# Nanobody design against a DUF6985 domain-containing protein

The target is a DUF6985 domain-containing protein from Gemmatimonadaceae.

Target sequence (possibly a single domain): MGLFGPDPYTDAHFGVFTRRRGVWIARTALPGLGTVELCVAGDRKAPNQPSLALAHEAALQYRALREEIGRLLFEHLEPYADAVREGELEADAFNPAALRGPDDVWSHVEVLAVHVDTARQSFPIEVQVQVAWDEEHTLGLRIRDGRLVELCGSVLPPSA

Starting nanobody, numbered sequentially along the chain: EVQLLESGGGLVQPGGSLRLSCAASGRPISSYYVGWFRQAPGKGREFVATIDRFFDNTYYGDSVKGRFTISRDNSKNTAYLQMNSLRAEDTAVYYCAATRYPPYDRSDESDYRYWGQGTQVTVSS

Predicted starting complex, target first:
Amino acid sequence: MGLFGPDPYTDAHFGVFTRRRGVWIARTALPGLGTVELCVAGDRKAPNQPSLALAHEAALQYRALREEIGRLLFEHLEPYADAVREGELEADAFNPAALRGPDDVWSHVEVLAVHVDTARQSFPIEVQVQVAWDEEHTLGLRIRDGRLVELCGSVLPPSA
Amino acid sequence: EVQLLESGGGLVQPGGSLRLSCAASGRPISSYYVGWFRQAPGKGREFVATIDRFFDNTYYGDSVKGRFTISRDNSKNTAYLQMNSLRAEDTAVYYCAATRYPPYDRSDESDYRYWGQGTQVTVSS
């Protein structure tokens, strides 16, 4: 028992969570997402059990939305591709204008983190991704009840 | 590029309602994050409302939350601001704003690239 800070929390499936930045974080492999930061809400003693239970479903819910997410990300790419075509943006190592449709986006998307908080009723699950066409933002794919409810264009707003 | 034209402003009594329109031309409004800002005499621009590009999720300034509603009709290429329960402090020029790229801060006017000319709303008895 730690007198001055939270002890790690060990989950049989996800491994060891440590408390950082007000959440419980484990670096774990999720099916179809690779190794990510799994961030689960909870108090200073442990992840809350409803959010931990939802974390077991998060990868499945994300994967079930693959076609919808692909279309959404291709639409998010569209202004960047247009800027290249119009000469307003240079295409160096990556050219967004070369992508032909939603299926082409996936080799340019990296899942960084999965946040789960059942108290956040508007989007209990947020899958945070980096996309090759937007180096300045981390996108948030927000999910409730197995449905995609928002694309957050920047989960980390810039400092003033 | 997109041009924005606001309409629907005017004189209204306290407690009344107005609906502002922001007609877009040049490009589809569905390609943009859309917001409303207002400027009272002698003040800077204040964030009023924004609507997300993809899911029409809406966000409001604290002074208008519960009274104003932003919406968008992509088939008419127009965004709207429904203003209910109007108060004297709502008197301002209302501007429609848009940006193609995700704003870093939805409430920050510097994140919006395209602006209309404004429409006057005056709430007075």
């Amino acid at each position: 028992m730690g007198l001055f800070g939270p002890d790690p929390y060990t989950d049989a499936h996800f491994g060891v969570f440590t408390r950082r930045r007000g959440v419980w974080i484990a670096r774990t492999a999720l099916p179809g997402l690779g190794t990510v930061e799994l961030c689960v809400a909870g108090d200073r003693k442990a992840p809350n059990q409803p959010s931990l239970a939802l974390a077991h479903e998060a990868a499945l819910q994300y994967r079930a939305l693959r076609e919808e997410i692909g279309r959404l990300l291709f639409e998010h790419l569209e202004p960047y591709a247009d800027a290249v075509r119009e000469g307003e943006l240079e295409a160096d190592a990556f050219n967004p204008a070369a992508l032909r449709g939603p299926d082409d986006v996936w080799s340019h998307v990296e899942v960084l983190a999965v946040h789960v908080d059942t108290a956040r009723q508007s989007f209990p699950i947020e899958v945070q991704v980096q996309v090759a066409w937007d180096e300045e933002h981390t996108l948030g794919l927000r999910i409730r009840d197995g449905r995609l409810v928002e694309l957050c264009g920047s989960v980390l707003p810039p400092s003033a | 590029e997109v041009q924005l034209l606001e309409s629907g402003g005017g004189l209204v009594q306290p407690g009344g309602s107005l609906r502002l329109s922001c007609a877009a031309s040049g490009r589809p409004i569905s390609s943009y994050y859309v917001g409303w800002f207002r400027q009272a005499p002698g003040k800077g621009r204040e964030f009023v409302a924004t609507i997300d590009r993809f899911f029409d999720n809406t966000y409001y300034g604290d002074s208008v939350k519960g009274r104003f509603t932003i919406s968008r009709d992509n088939s008419k290429n127009t965004a709207y601001l429904q203003m209910n329960s109007l108060r004297a402090e709502d008197t301002a020029v209302y501007y429609c704003a848009a940006t193609r790229y995700p704003p870093y801060d939805r409430s920050d006017e510097s994140d919006y690239r395209y602006w209309g000319q404004g429409t006057q709303v005056t709430v007075s008895s």

All structures and mutation effects described here come from computation, not from experiment.

## 1. Arg100 to Lys

Changing Arg100 to Lys in CDR3 is predicted to destabilize the complex. Both side chains rest against the target's Pro79, and the lysine adds a salt bridge to the target's Glu86. However, the binder's Arg27 in CDR1 loses its salt bridge to the target's Asp82, so the new ion pair may not make up for the old one.

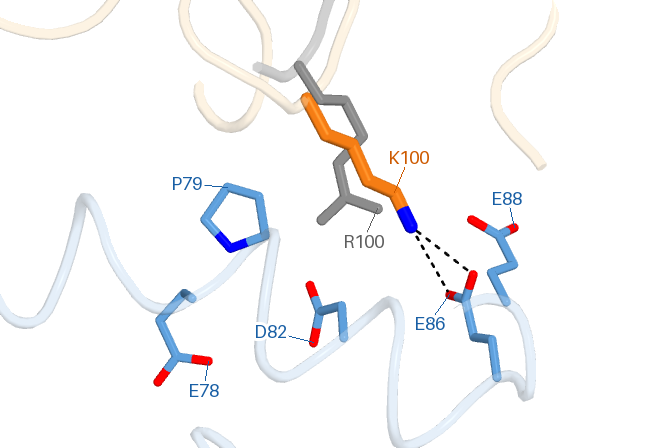
Arg100 to Lys near the target's Pro79, Asp82 and Glu86, with the old side chain gray, the new one orange and target residues blue. In every panel, a dashed line is a polar contact in that particular model; the text follows the consensus of the predictions, so the two can differ.

## 2. Asn57 to Tyr, Arg100 to His, Tyr104 to Trp

With Asn57 to Tyr in CDR2, plus Arg100 to His and Tyr104 to Trp in CDR3, predicted affinity falls sharply. In the working design, Asn57 hydrogen bonds to the backbone of the target's Val149, Arg100 touches its Pro79, and Tyr104 lies against its His137 and Pro158, hydrogen bonding to the histidine. The variant cannot be placed reliably on the target, and no single mutation can be blamed.

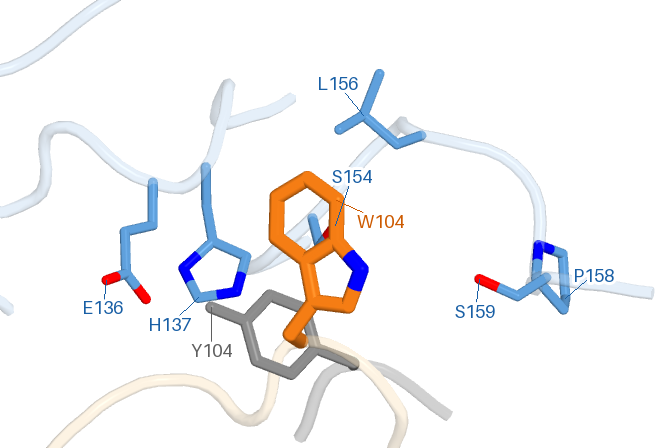
Tyr104 to Trp beside the target's His137, Ser154 and Pro158.

## 3. Tyr101 to Asn

Mutating Tyr101 to Asn in CDR3 leaves predicted affinity about level. The tyrosine leans on the target's Tyr80, whereas the asparagine contacts and hydrogen bonds to the target's His137. The binder's Pro102 and Tyr104 also pick up contacts with the target's Leu151 and Gly153, respectively. These gains may offset the lost aromatic contact, but the variant is not kept.

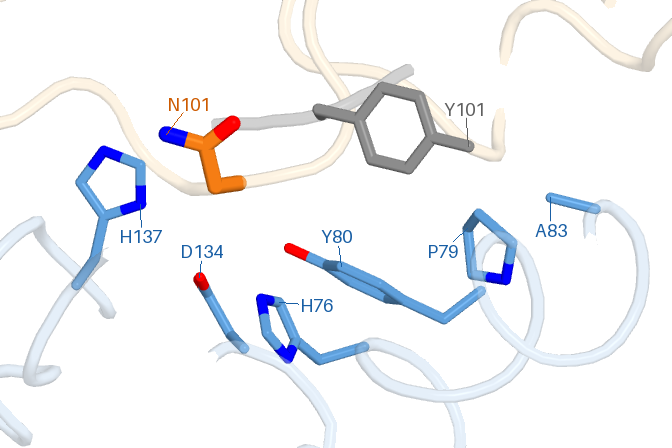
Tyr101 to Asn among the target's Pro79, Tyr80 and His137.

## 4. Phe55 to Leu, Tyr59 to Phe, Arg100 to Gln

Phe55 to Leu and Tyr59 to Phe in CDR2, combined with Arg100 to Gln, are predicted to destabilize the complex severely. Phe55 normally bridges the target's helical Leu72 and its strand residues Leu148, Val149 and Glu150. Tyr59 hydrogen bonds to that glutamate, which phenylalanine has no hydroxyl to do, and Arg100 meets the target's Pro79. No dependable binding mode emerges, so the individual costs are unknown.

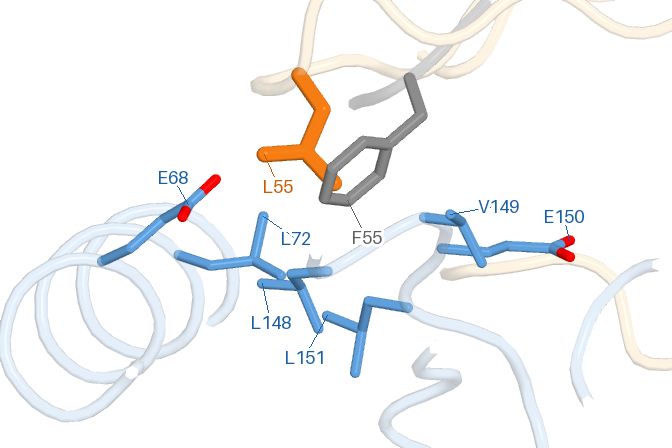
Phe55 to Leu near the target's Leu72, Leu148, Val149 and Glu150.

## 5. Asn57 to Arg

The modelled interface deteriorates when Asn57 becomes Arg. The short asparagine amide hydrogen bonds to the backbone of the target's Val149, while the arginine variant has no trustworthy placement. A long, charged side chain may be unable to reproduce that close fit against the strand.

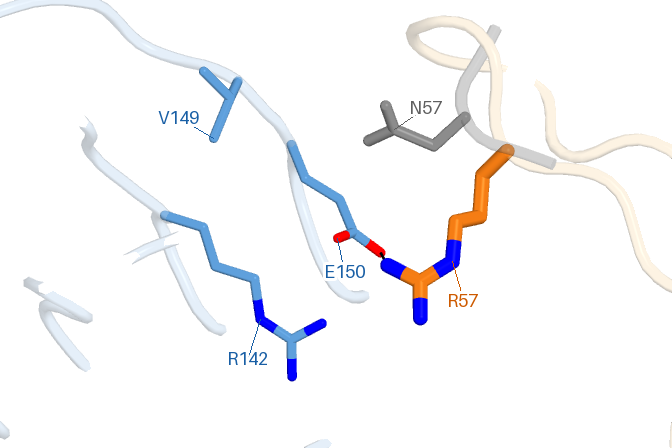
Asn57 to Arg beside the target's Arg142, Val149 and Glu150.

## 6. Asn57 to Tyr, Tyr101 to Phe, Tyr104 to Arg

Together, Asn57 to Tyr, Tyr101 to Phe and Tyr104 to Arg bring a large fall in predicted affinity. The original residues engage the target at the Val149 backbone, at Tyr80, and at His137 and Pro158, respectively. The new contacts are too uncertain to read. Every variant replacing the binder's Asn57 so far has lost a reliable placement, which makes that mutation a suspect, although it is not isolated here.

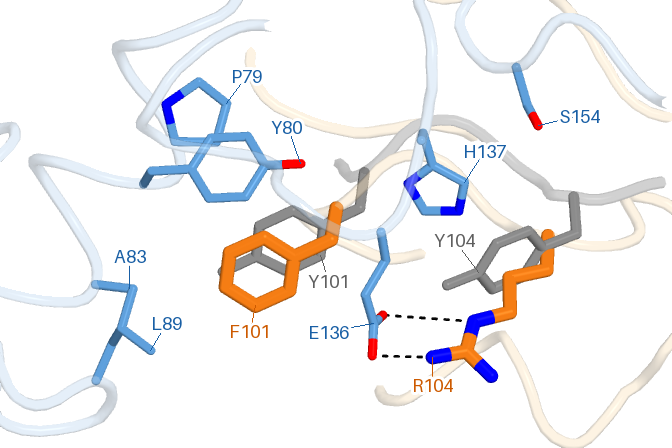
Tyr104 to Arg and Tyr101 to Phe near the target's Pro79, Tyr80 and His137.

## 7. Pro102 to Leu

Replacing Pro102 with Leu in CDR3 is predicted to stabilize the complex greatly. Proline touches the target's His76 and Gly153. Leucine keeps both contacts, extends to the target's Leu151, and makes a backbone hydrogen bond to its His137. The longer hydrophobic side chain probably fills the space between helix and strand more fully.

The binder's Arg106 also gains a hydrogen bond to the target's Leu151 backbone, and its Asp52 no longer sits close to the like-charged target Glu150. The binder's Arg53 loses its contacts with the target's Glu75 and Pro79. This variant becomes the working design.

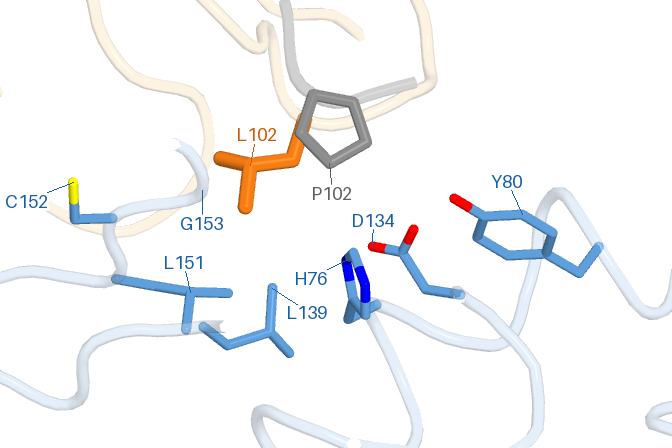
Pro102 to Leu among the target's His76, Leu151 and Gly153.

## 8. Tyr104 to Gly

When Tyr104 is changed to Gly, the modelled interface improves. The tyrosine lies against the target's His137 and Pro158 and makes a backbone hydrogen bond to its Ser154, while glycine only brushes Gly153 and Ser154. The contacts do not explain the gain, though removing the ring might let CDR3 settle more easily. Gly104 joins Leu102 in the working design.

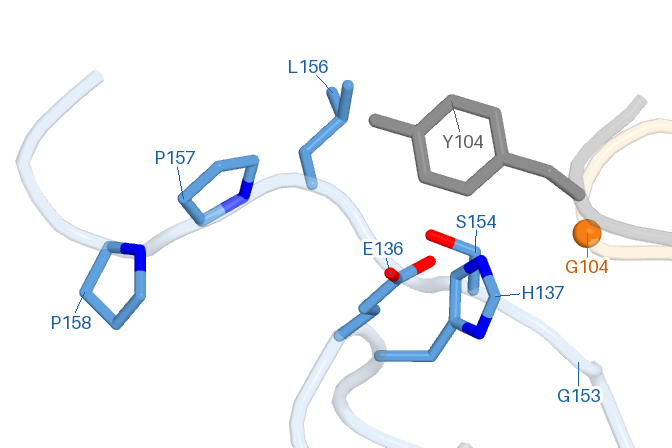
Tyr104 to Gly beside the target's His137, Gly153, Ser154 and Pro158.

## 9. Arg106 to Phe

Predicted affinity hardly moves with Arg106 to Phe in CDR3. Arginine forms a salt bridge with the target's Glu150 and a hydrogen bond to its Leu151 backbone, whereas phenylalanine makes no lasting contact. Those polar interactions therefore seem to contribute little overall. The working design keeps Arg106.

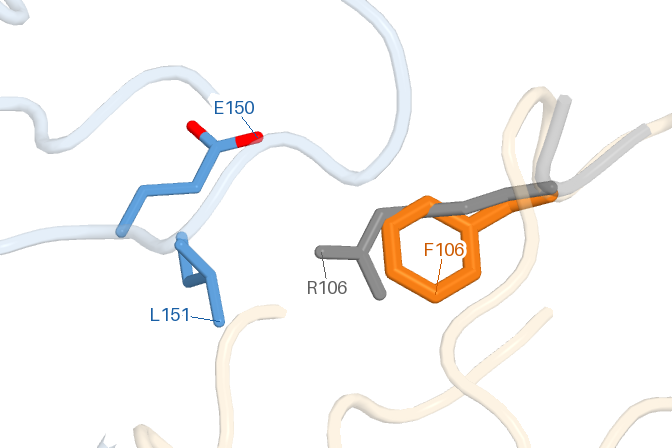
Arg106 to Phe near the target's Glu150 and Leu151.

## 10. Arg106 to Asp

Arg106 to Asp makes the modelled interface deteriorate markedly. Like phenylalanine, aspartate gives up the bonds to the target's Glu150 and Leu151 and forms nothing persistent in return. Since that loss alone is tolerated, the likely problem is a negative charge placed near the target's acidic Glu150.

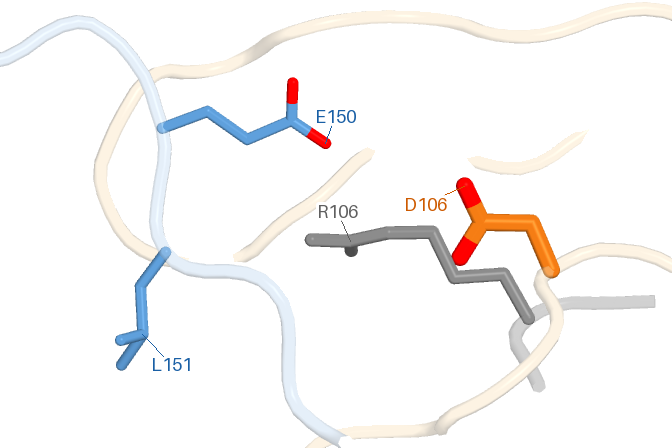
Arg106 to Asp near the target's Glu150 and Leu151.

## 11. Leu102 to Gln

Predicted affinity falls on changing Leu102 to Gln. Glutamine reaches the same target residues, His76, Leu151 and Gly153, and even adds a hydrogen bond to the Leu151 backbone. That bond may not repay the cost of taking a polar amide out of water, which suggests that this site prefers a nonpolar side chain.

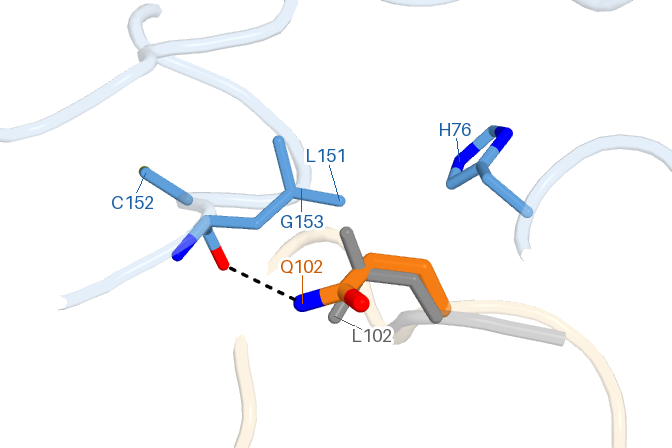
Leu102 to Gln among the target's His76, Leu151 and Gly153.

## 12. Asp56 to Gly, Tyr59 to Trp, Asp111 to Glu

Asp56 to Gly and Tyr59 to Trp in CDR2, with Asp111 to Glu in CDR3, are predicted to stabilize the complex. Only position 59 contacts the target consistently, trading tyrosine's hydrogen bond to Glu150 for a broad indole ring laid against it. The binder's Arg53 gains a salt bridge to the target's Glu75, while its Arg106 loses the one to Glu150. Removing the charge of Asp56 could also suit this acidic surface, but the credit cannot be divided. All three mutations enter the working design.

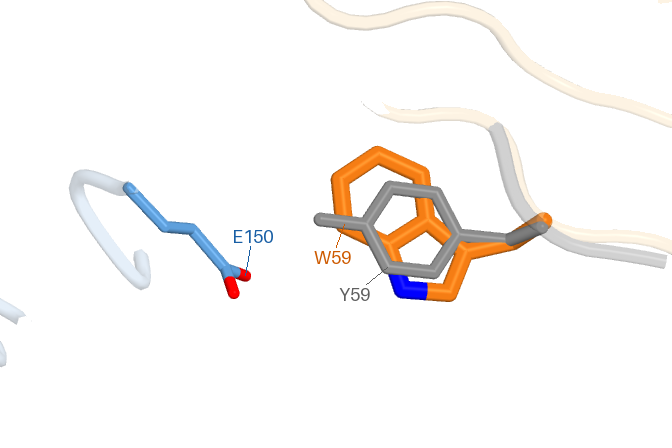
Tyr59 to Trp beside the target's Glu150.

## 13. Phe55 to Leu, Tyr101 to Ser, Pro103 to Thr

Predicted affinity falls steeply for the combination of Phe55 to Leu, Tyr101 to Ser and Pro103 to Thr. In the working design, Phe55 spans the target's Leu72 and strand residues 148 to 150. Tyr101 covers the target's Pro79 and Tyr80 and hydrogen bonds to the Pro79 backbone, while Pro103 grazes its Gly153. The variant yields no credible placement. Losing two aromatic rings and a loop-stiffening proline at once may be too much.

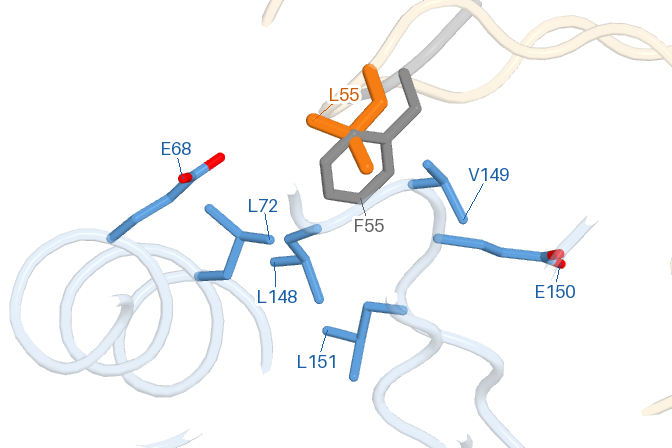
Phe55 to Leu beside the target's Leu72, Leu148, Val149 and Glu150.

## 14. Phe55 to Leu

On its own, Phe55 to Leu is predicted to destabilize the complex. Leucine still meets the target's Leu148 and Glu150 but no longer reaches Leu72 or Val149. The binder also loses the salt bridge from Arg53 to the target's Glu75 and the hydrogen bond from Tyr101 to its Pro79. Hydrophobicity alone appears insufficient here, as the ring's size seems necessary to span helix and strand. This mutation may account for part of the larger losses in variants 4 and 13.

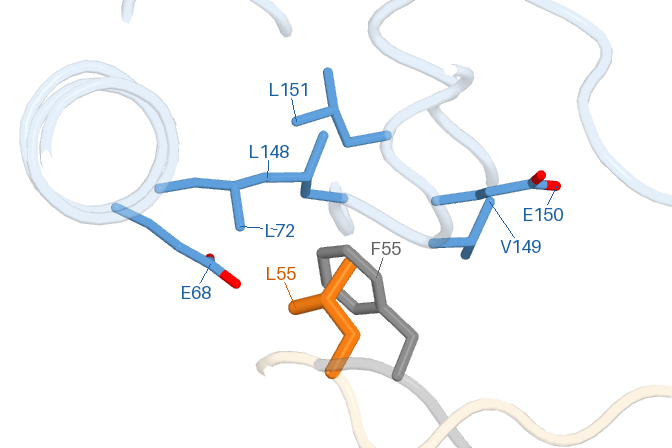
Phe55 to Leu with the target's Leu72 and residues 148 to 151.

## 15. Tyr101 to Phe

The modelled interface is essentially unchanged by Tyr101 to Phe. The ring stays against the target's Pro79 and Tyr80, and only the hydrogen bond to the Pro79 backbone disappears. The hydroxyl thus seems dispensable, although the working design retains tyrosine.

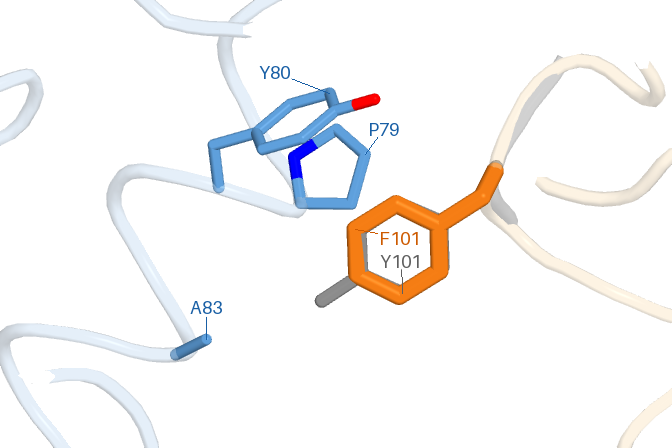
Tyr101 to Phe beside the target's Pro79, Tyr80 and Ala83.

## 16. Arg100 to Ile, Leu102 to Pro, Gly104 to Tyr

With Arg100 to Ile and the reversions Leu102 to Pro and Gly104 to Tyr, the modelled interface deteriorates. The binder shifts on the target. Ile100 touches the target's Pro79 and Tyr80 but lacks the salt bridge that arginine now makes to its Asp82. Pro102 leaves the target's His76 and Leu151 for His137, Leu139 and Cys152, while Tyr104 spreads over its His137, Gly153, Pro157 and Pro158 and hydrogen bonds to its Thr138 backbone.

The binder's Arg53 and Tyr101 also lose their bonds to the target's helix. Despite the new contacts, the result agrees with variants 7 and 8, and the effect of Ile100 cannot be separated.

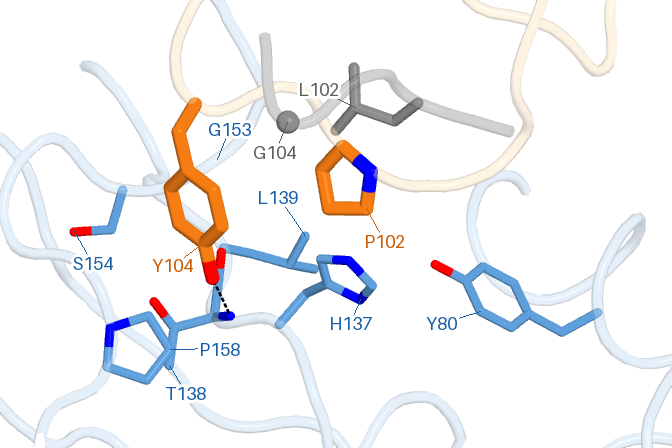
Leu102 to Pro and Gly104 to Tyr near the target's His137, Leu139, Gly153 and Pro158.

## 17. Gly104 to Pro

Gly104 to Pro is predicted to leave the stability of the complex about the same. Proline rests on the target's His137, where glycine only skims its Gly153 and Ser154. Since rigid proline does as well as flexible glycine, compactness may matter more than flexibility here. Glycine stays.

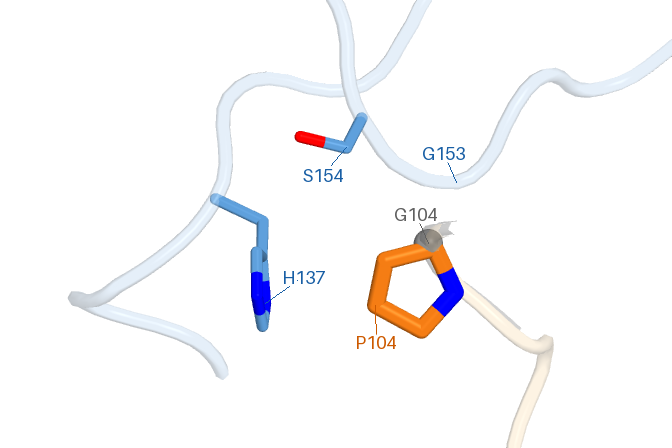
Gly104 to Pro near the target's His137, Gly153 and Ser154.

## 18. Phe54 to Ala

Trimming Phe54 to Ala in CDR2 has little effect on predicted affinity. The ring lies against the target's Leu72 and Glu75, while alanine makes only slight contact with Leu72. Unlike the binder's neighboring Phe55, this aromatic residue seems to add little. The mutation is not adopted.

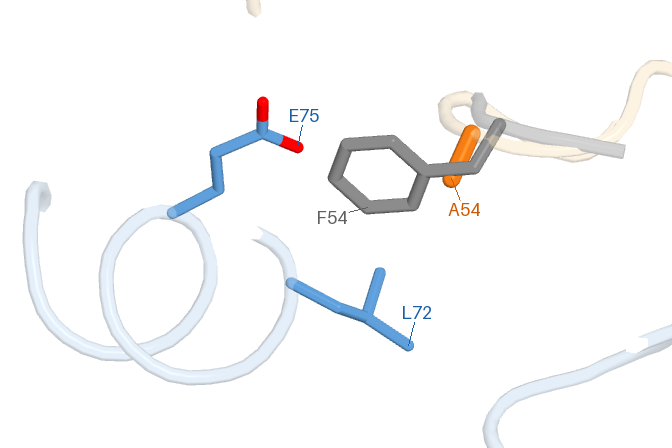
Phe54 to Ala beside the target's Leu72 and Glu75.

## The final design and what the target favors

The best design is variant 12, which carries Asp56 to Gly, Tyr59 to Trp, Pro102 to Leu, Tyr104 to Gly and Asp111 to Glu. Its interface is modelled with confidence, and its predicted affinity is far above that of the starting nanobody.

Final sequence: EVQLLESGGGLVQPGGSLRLSCAASGRPISSYYVGWFRQAPGKGREFVATIDRFFGNTWYGDSVKGRFTISRDNSKNTAYLQMNSLRAEDTAVYYCAATRYLPGDRSDESEYRYWGQGTQVTVSS

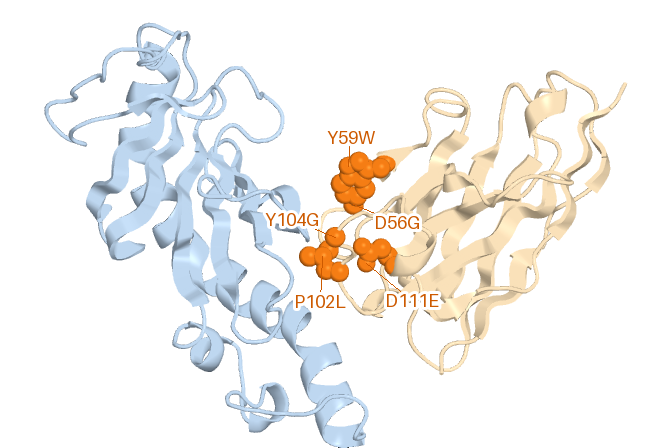
The whole final complex, with the target pale blue, the binder pale orange and side chains that differ from the start as orange spheres.

The predictions favor a binder that links the target's helical surface around Leu72 and His76 to its strand from Leu148 to Cys152. Binder position 102 does best with hydrophobic leucine, and position 55 with a phenylalanine ring. Asn57 is worth keeping for its hydrogen bond to the strand backbone, and arginine is preferred to lysine at position 100. Trp59 against the target's Glu150 is favored as part of a set with Gly56 and Glu111.

Binder position 104 favors a compact residue, glycine or proline. Positions 54 and 101 are more forgiving, and position 106 accepts arginine or phenylalanine. The predictions argue against an acidic residue at 106, proline or glutamine at 102, a smaller side chain at 55, and long or bulky ones at 57 and 104.